User: What surface does this minibinder cover on its target, an arsenate reductase family protein from Verrucomicrobiota?

Target: MPILYAYKNCDTCRKAAKWLKENQIPHETKAIRETPPSVAELEAALRANGGDLRKLFNTSGGDYRELGIKDRLPGMTEAEALDLLSQNGNLVKRPFLIGDGVALNGFSGAVWKDALG

Starting binder: NEEELEEELKETFIQLINIKFKLKENKKYLKELKEELKDLKKQSGKSKKSIKKIDWLKEEIKDAKENIKEFKDNYQEYKILFKKAFKLWIKLQ

Folding the sequences together gives this model.
């Protein structure tokens, strides 16, 4: 059963949760701020997107800007970036759906239908 | 019922405020990224390092534009929801 990492004040997270219910897809939900994804889960998402670290990051968020991730990320190894994401759920691109062969960052009805439908 | 409409009005209003705040922050960020790119192009030569930094910054700008578009779309959706709920609420008064 896949895990939906989400945040209550996130509109796209609400859209994703609604979409999963409407399509009768069983899932567990975790609060991304309190329980960030593990390094193993994040690494799976990184492989699924072809190794693009930027796609794992919440680039619209205050923490991304305040911590200067734009300037730090080019100098980070994959291990360093995944560790950082696992320690600060506000940096993770959400919603994040992971497990049972699925690894999706951000919600798109078309993308999620293709992956899960 | 009227109580459900009042809750919907409150919730959608809060979301509109939050989205407007996020739009303001991200539009400011996009402007800063564009200024940084312009400055980098003036200072940097055609070295591999400066070309990579320019390309990286272009990807940041692309992401910021996409984020802003998503917030704008969500704002319009909530604006429509708010208007519909408000019209129904007025009819109950």
């Amino acid at each position: 059963m896949p895990i939906l990492y989400a945040y209550k004040n996130c509109d796209t997270c609400r859209k994703a949760a609604k979409w999963l219910k409407e399509n009768q897809i069983p899932h567990e939900t975790k609060a991304i701020r309190e329980t960030p994804p593990s390094v193993a889960e994040l690494e799976a998402a990184l492989r699924a997107n072809g190794g693009d670290l930027r796609k794992l990051f919440n680039t619209s968020g205050g923490d991304y800007r305040e911590l200067g991730i734009k300037d730090r990320l080019p100098g980070m190894t994959e291990a360093e970036a995944l560790d950082l994401l696992s320690q600060n759920g506000n940096l993770v691109k959400r919603p994040f759906l992971i497990g049972d062969g699925v690894a999706l960052n951000g919600f798109s009805g078309a993308v999620w239908k293709d992956a899960l439908g | 019922n009227e109580e459900e409409l009042e809750e919907e009005l409150k919730e959608t209003f809060i979301q509109l405020i939050n989205i407007k705040f996020k739009l303001k922050e991200n539009k400011k960020y996009l402007k800063e990224l564009k200024e940084e790119l312009k400055d980098l192009k003036k200072q940097s030569g055609k070295s591999k390092k400066s070309i990579k930094k320019i390309d990286w910054l272009k990807e940041e700008i692309k992401d910021a534009k996409e984020n802003i578009k998503e917030f704008k779309d969500n704002y319009q959706e909530y604006k429509i929801l708010f208007k519909k709920a408000f019209k129904l609420w007025i009819k109950l008064q």

Model: Two binder helices cover a largely positive surface, from target D11, T12 and K15, across the loop holding T59 and S60, to R54, R65 and K70. All structures and outcomes here are computed predictions, untested by experiment.

User: Swaps refer to the binder, and contact partners to the target. What about Q15R, N18R and E59L? In helix 1, Q15 has no steady partner and N18 grazes N9; in helix 2, E59 lies against R54.

Model: The modelled interface improves, and this mutant becomes the parent sequence. R15 forms a salt bridge with D11 and a hydrogen bond to the K8 backbone, R18 rests on N9, and L59 keeps the R54 contact. The wider footprint probably helps, though no swap is isolated.

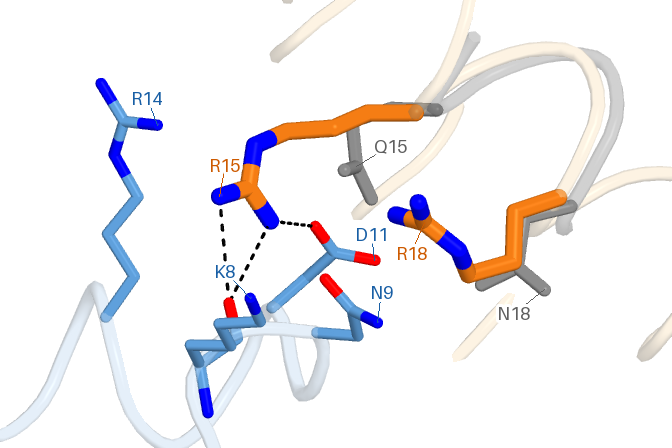
Q15R and N18R near target K8, N9, D11 and R14, with old side chains gray, new ones orange and target residues blue. In every panel, a dashed line is a polar contact in that particular model; the text goes by what most predictions agree on, which may be fewer bonds.

User: And Y29F, K34Q and D73Q? Only Y29, in helix 1, has a steady partner, R65.

Model: The prediction is essentially unchanged, so the parent stays. F29 meets Y64, R65 and K70, suggesting the ring suffices without its hydroxyl. The glutamines add little contact.

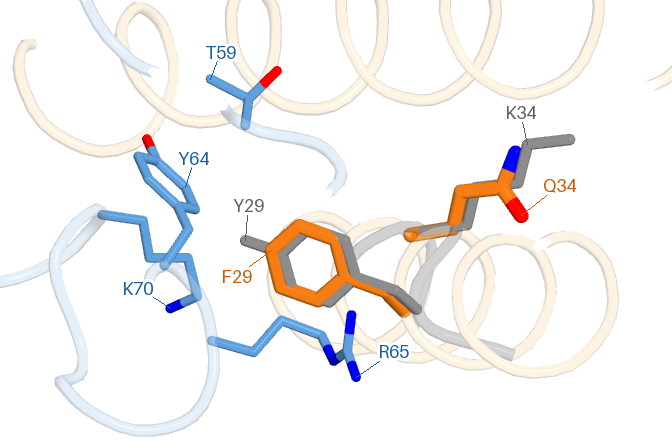
Y29F and K34Q with target T59, Y64, R65 and K70.

User: What happens with E11Q, L57P and E77S? E11 pairs with R14, L57 touches K70, and E77 pairs with K15.

Model: This mutant underperforms in silico. Both salt bridges and the contact from 57 disappear, and proline may also distort helix 2.

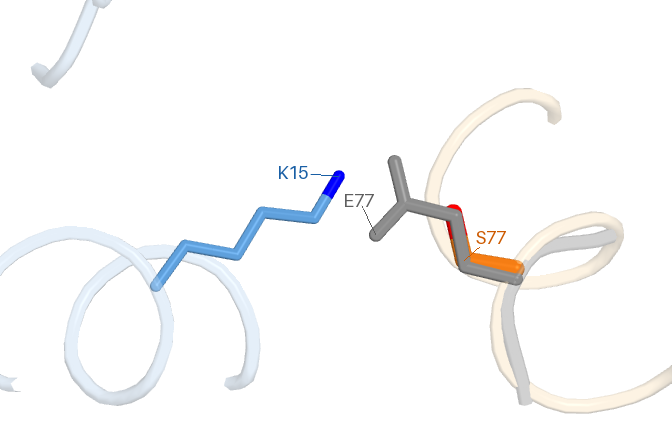
E77S beside target K15.

User: How about L33K, D63L and E77Q? L33 leans on K70, while D63 and E77 pair with R54 and K15.

Model: The modelled interface deteriorates sharply, leaving no reliable placement. Removing acids and adding lysine plausibly suits this positive surface poorly.

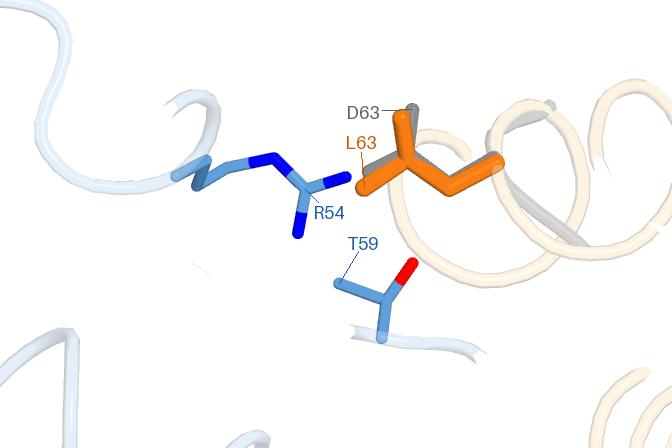
D63L, overlaid on the parent's pose, with target R54 and T59.

User: Consider I19V, E25N and D63V. I19 touches D11; E25 and D63 pair with R65 and R54.

Model: The modelled interaction holds steady, and the parent remains. V19 and N25 hardly reach their partners, while V63 settles against T59. Apparently neither salt bridge is indispensable.

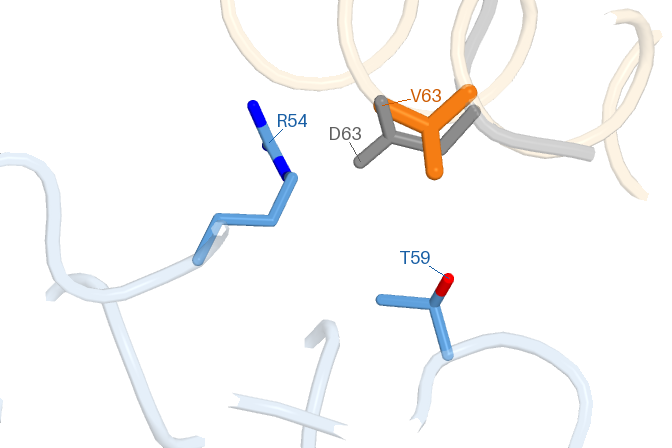
D63V near target R54 and T59.

User: What of R15F, Y29F and E36Q? R15 pairs with D11, Y29 rests on R65, and E36 pairs with K70.

Model: It performs like the parent in silico and isn't kept. F15 spreads over N9, C10, D11 and R14, F29 touches R65 and K70, and Q36 hydrogen-bonds to K70. Packing and neutral bonding may replace the charge pairs.

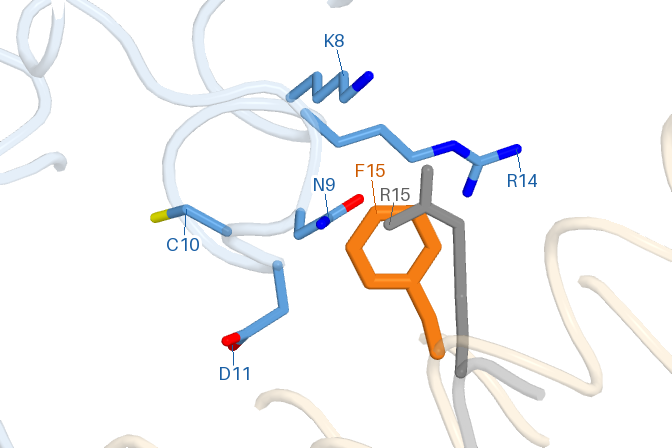
R15F with target K8, N9, C10, D11 and R14.

User: And E11Y, N26T and F71Q? E11 pairs with R14. N26 and F71 touch S60 from different helices, N26 hydrogen-bonding to its backbone.

Model: The modelled interaction gets weaker. Y11 hydrogen-bonds to R14 without the opposite charge, T26 loses contact, and Q71 only brushes S60. A looser hold on that loop may contribute.

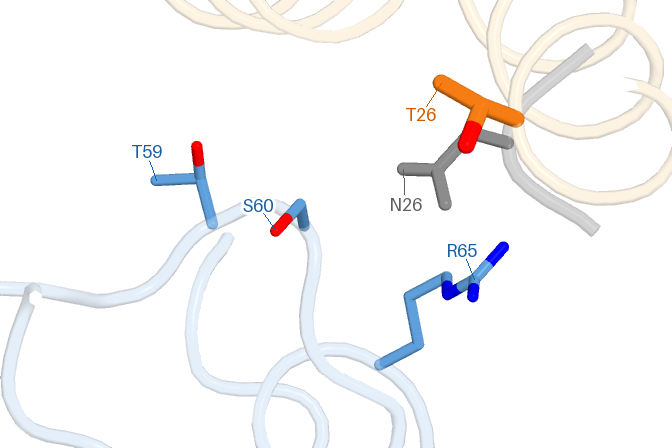
N26T near target T59, S60 and R65.

User: Take I19M, E25D and L57K, where the old residues meet D11, R65 and K70, respectively.

Model: Here the modelled interface deteriorates. M19 and D25 keep their partners, but K57 puts positive charge beside K70, and binder N26 and W56 lose hydrogen bonds to the target backbone. Repulsion is a plausible cause.

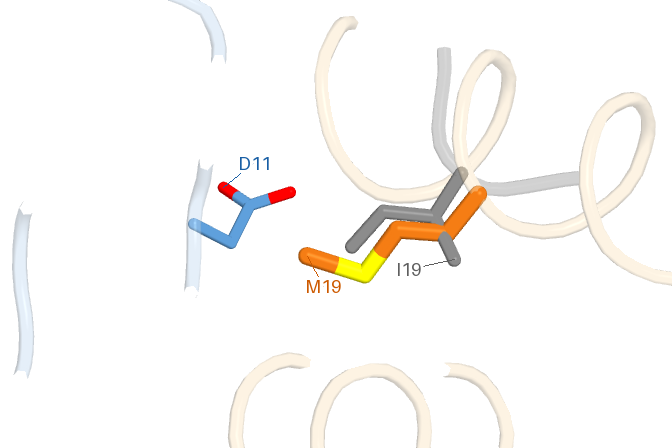
I19M beside target D11.

User: What about R18F, E70F and E77D? R18 touches N9, E70 hydrogen-bonds to T12 and pairs with K93, and E77 pairs with K15.

Model: The mutant underperforms badly in silico. D77 keeps its salt bridge, but F18 leaves N9 and F70 merely lies against T12. Losing the polar bonds at 70 could be costly.

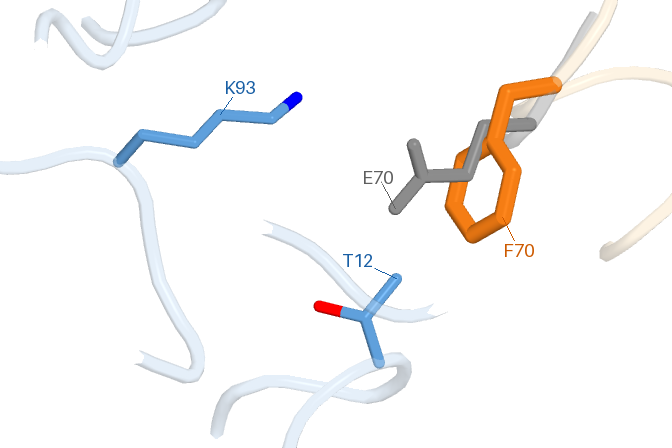
E70F with target T12 and K93.

User: How do K53R, E60V and Y78V fare in helix 2? K53 has no steady partner, E60 bonds to R54 and Y64 and touches K70, and Y78 hydrogen-bonds to D11.

Model: The modelled interaction gets stronger, making this the parent sequence. R53 pairs with D71, despite lying near K70; V60 keeps only the K70 contact, and V78 scarcely reaches D11. The new salt bridge may help, but with so many bonds lost, contacts don't fully explain the gain.

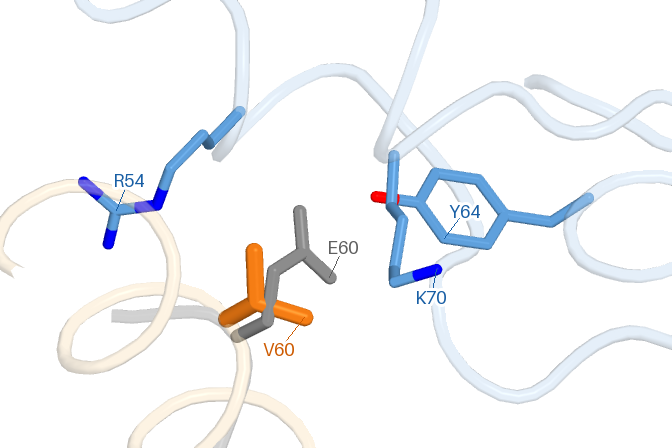
E60V with target R54, Y64 and K70.

User: And E7D, T12V and Y29F? Binder E7 and T12 lack steady partners; Y29 touches R65 and K70.

Model: The modelled interface is no better or worse, so the parent stays. D7 and V12 remain uninvolved and F29 adds Y64, again suggesting a dispensable hydroxyl.

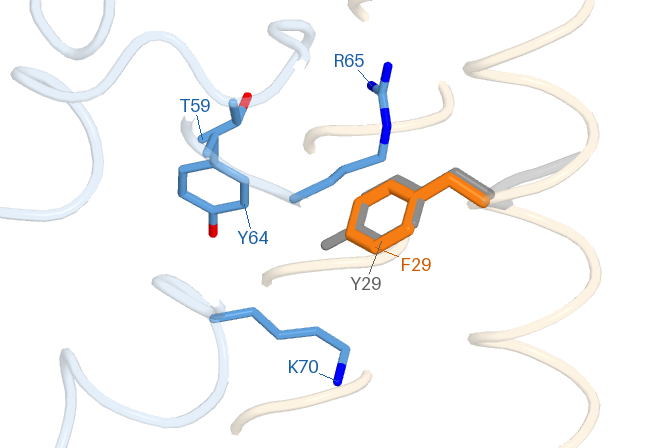
Y29F with target T59, Y64, R65 and K70.

User: What about I19L, E36K and E70R? I19 touches D11, E36 pairs with K70, and E70 bonds to T12 and K93.

Model: The modelled interaction gets much weaker. L19 grazes D11. K36 sits near K70 and pairs with D71, which binder R53 loses. R70 touches T12 and hydrogen-bonds to S60, but loses K93. Both charge reversals likely fit poorly beside target lysines.

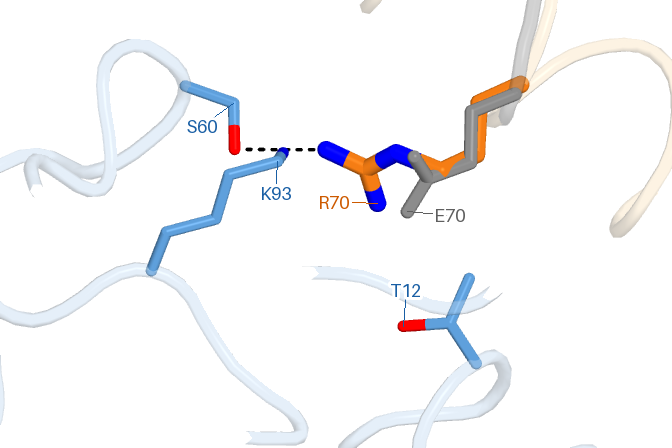
E70R with target T12, S60 and K93.

User: Consider I19V, L57M and E77A. I19 touches D11, L57 now only brushes K70, and E77 pairs with K15.

Model: It ties with the parent in silico and isn't carried forward. All the new side chains make little or no contact, so even the K15 salt bridge seems optional.

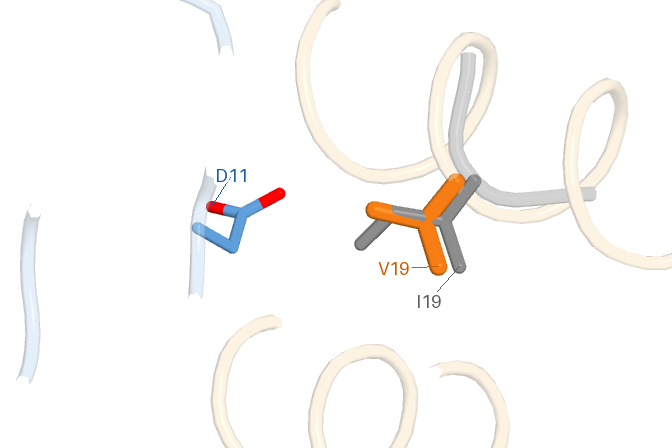
I19V beside target D11.

User: And L59F, D63N and E66Q, along helix 2? L59 rests on R54, D63 pairs with it, and E66 grazes K55.

Model: The modelled interface deteriorates severely, with no dependable pose. Added bulk and lost negative charge near R54 and K55 may combine, since valine at 63 is tolerated in another mutant.

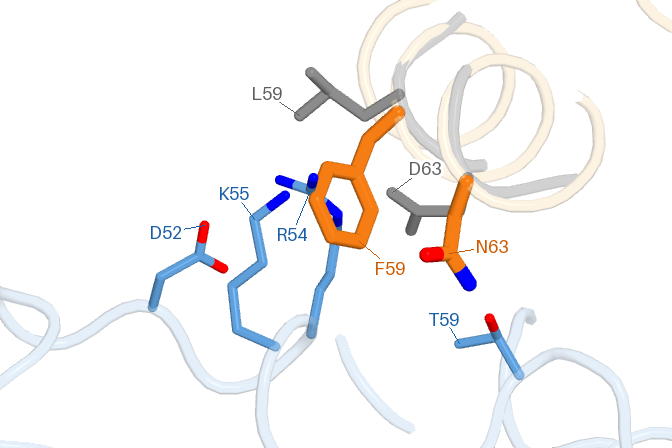
L59F and D63N, overlaid on the parent's pose, with target D52, R54, K55 and T59.

User: How about E11K, R15M and L57E? E11 pairs with R14, R15 pairs with D11, and L57 brushes K70.

Model: This one underperforms in silico. K11 loses R14, and M15 touches R14 but loses D11. E57 pairs with K70, yet sits near the like-charged D71. The losses in helix 1 may outweigh that new pair.

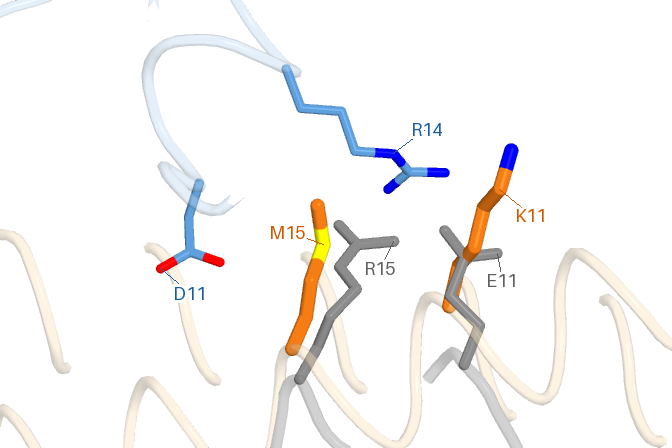
R15M and E11K near target D11 and R14.

User: What of E11Q, D63L and N67L? E11 and D63 pair with R14 and R54; N67 hydrogen-bonds to T59 and touches S60.

Model: The modelled interaction gets far weaker, and the binder can't be placed with confidence. Stripping polar contacts from both helices may be too much at once.

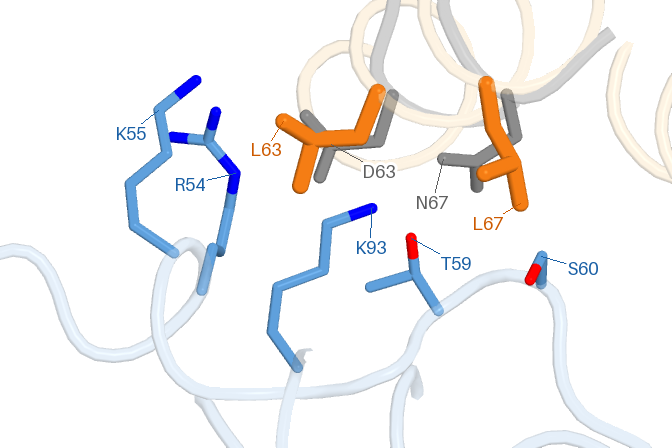
N67L and D63L, overlaid on the parent's pose, with target R54, K55, T59, S60 and K93.

User: Which design comes out best?

Model: The one carrying Q15R, N18R, K53R, E59L, E60V and Y78V. It far outperforms the start in silico, with a confidently predicted interface.

Its sequence: NEEELEEELKETFIRLIRIKFKLKENKKYLKELKEELKDLKKQSGKSKKSIKRIDWLKLVIKDAKENIKEFKDNYQEVKILFKKAFKLWIKLQ

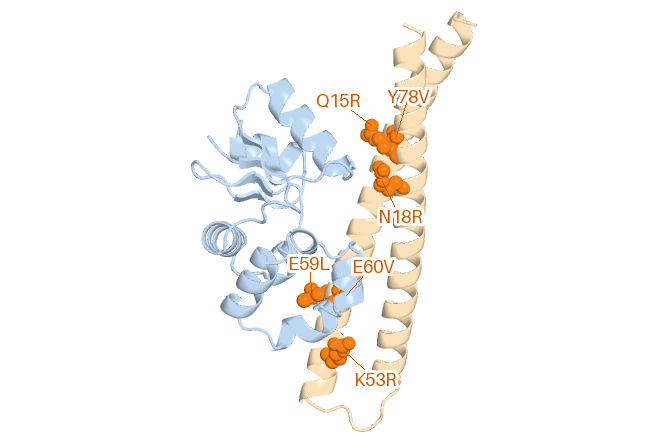
The whole final complex, with the target pale blue, the binder pale orange and side chains that differ from the start as orange spheres.

User: So what does this target want from a binder?

Model: The predictions favor acids at binder 11 and 70, facing target R14 and K93; every mutant replacing either does worse, though always alongside other swaps. They favor keeping N26, N67 and F71 against the T59–S60 loop, and L33, W56, L59 and V60 packed around target R54 and K70. Binder 29 takes tyrosine or phenylalanine, 15 arginine or phenylalanine, and the best design places arginines at 18 and 53, by target N9 and D71.

Acids at binder 25, 36, 63 and 77 complement the positive surface, but each can be lost in some combination. The predictions argue against lysine at 33, 36 or 57 beside target K70, proline within helix 2, and removing D63 together with neighboring polar side chains.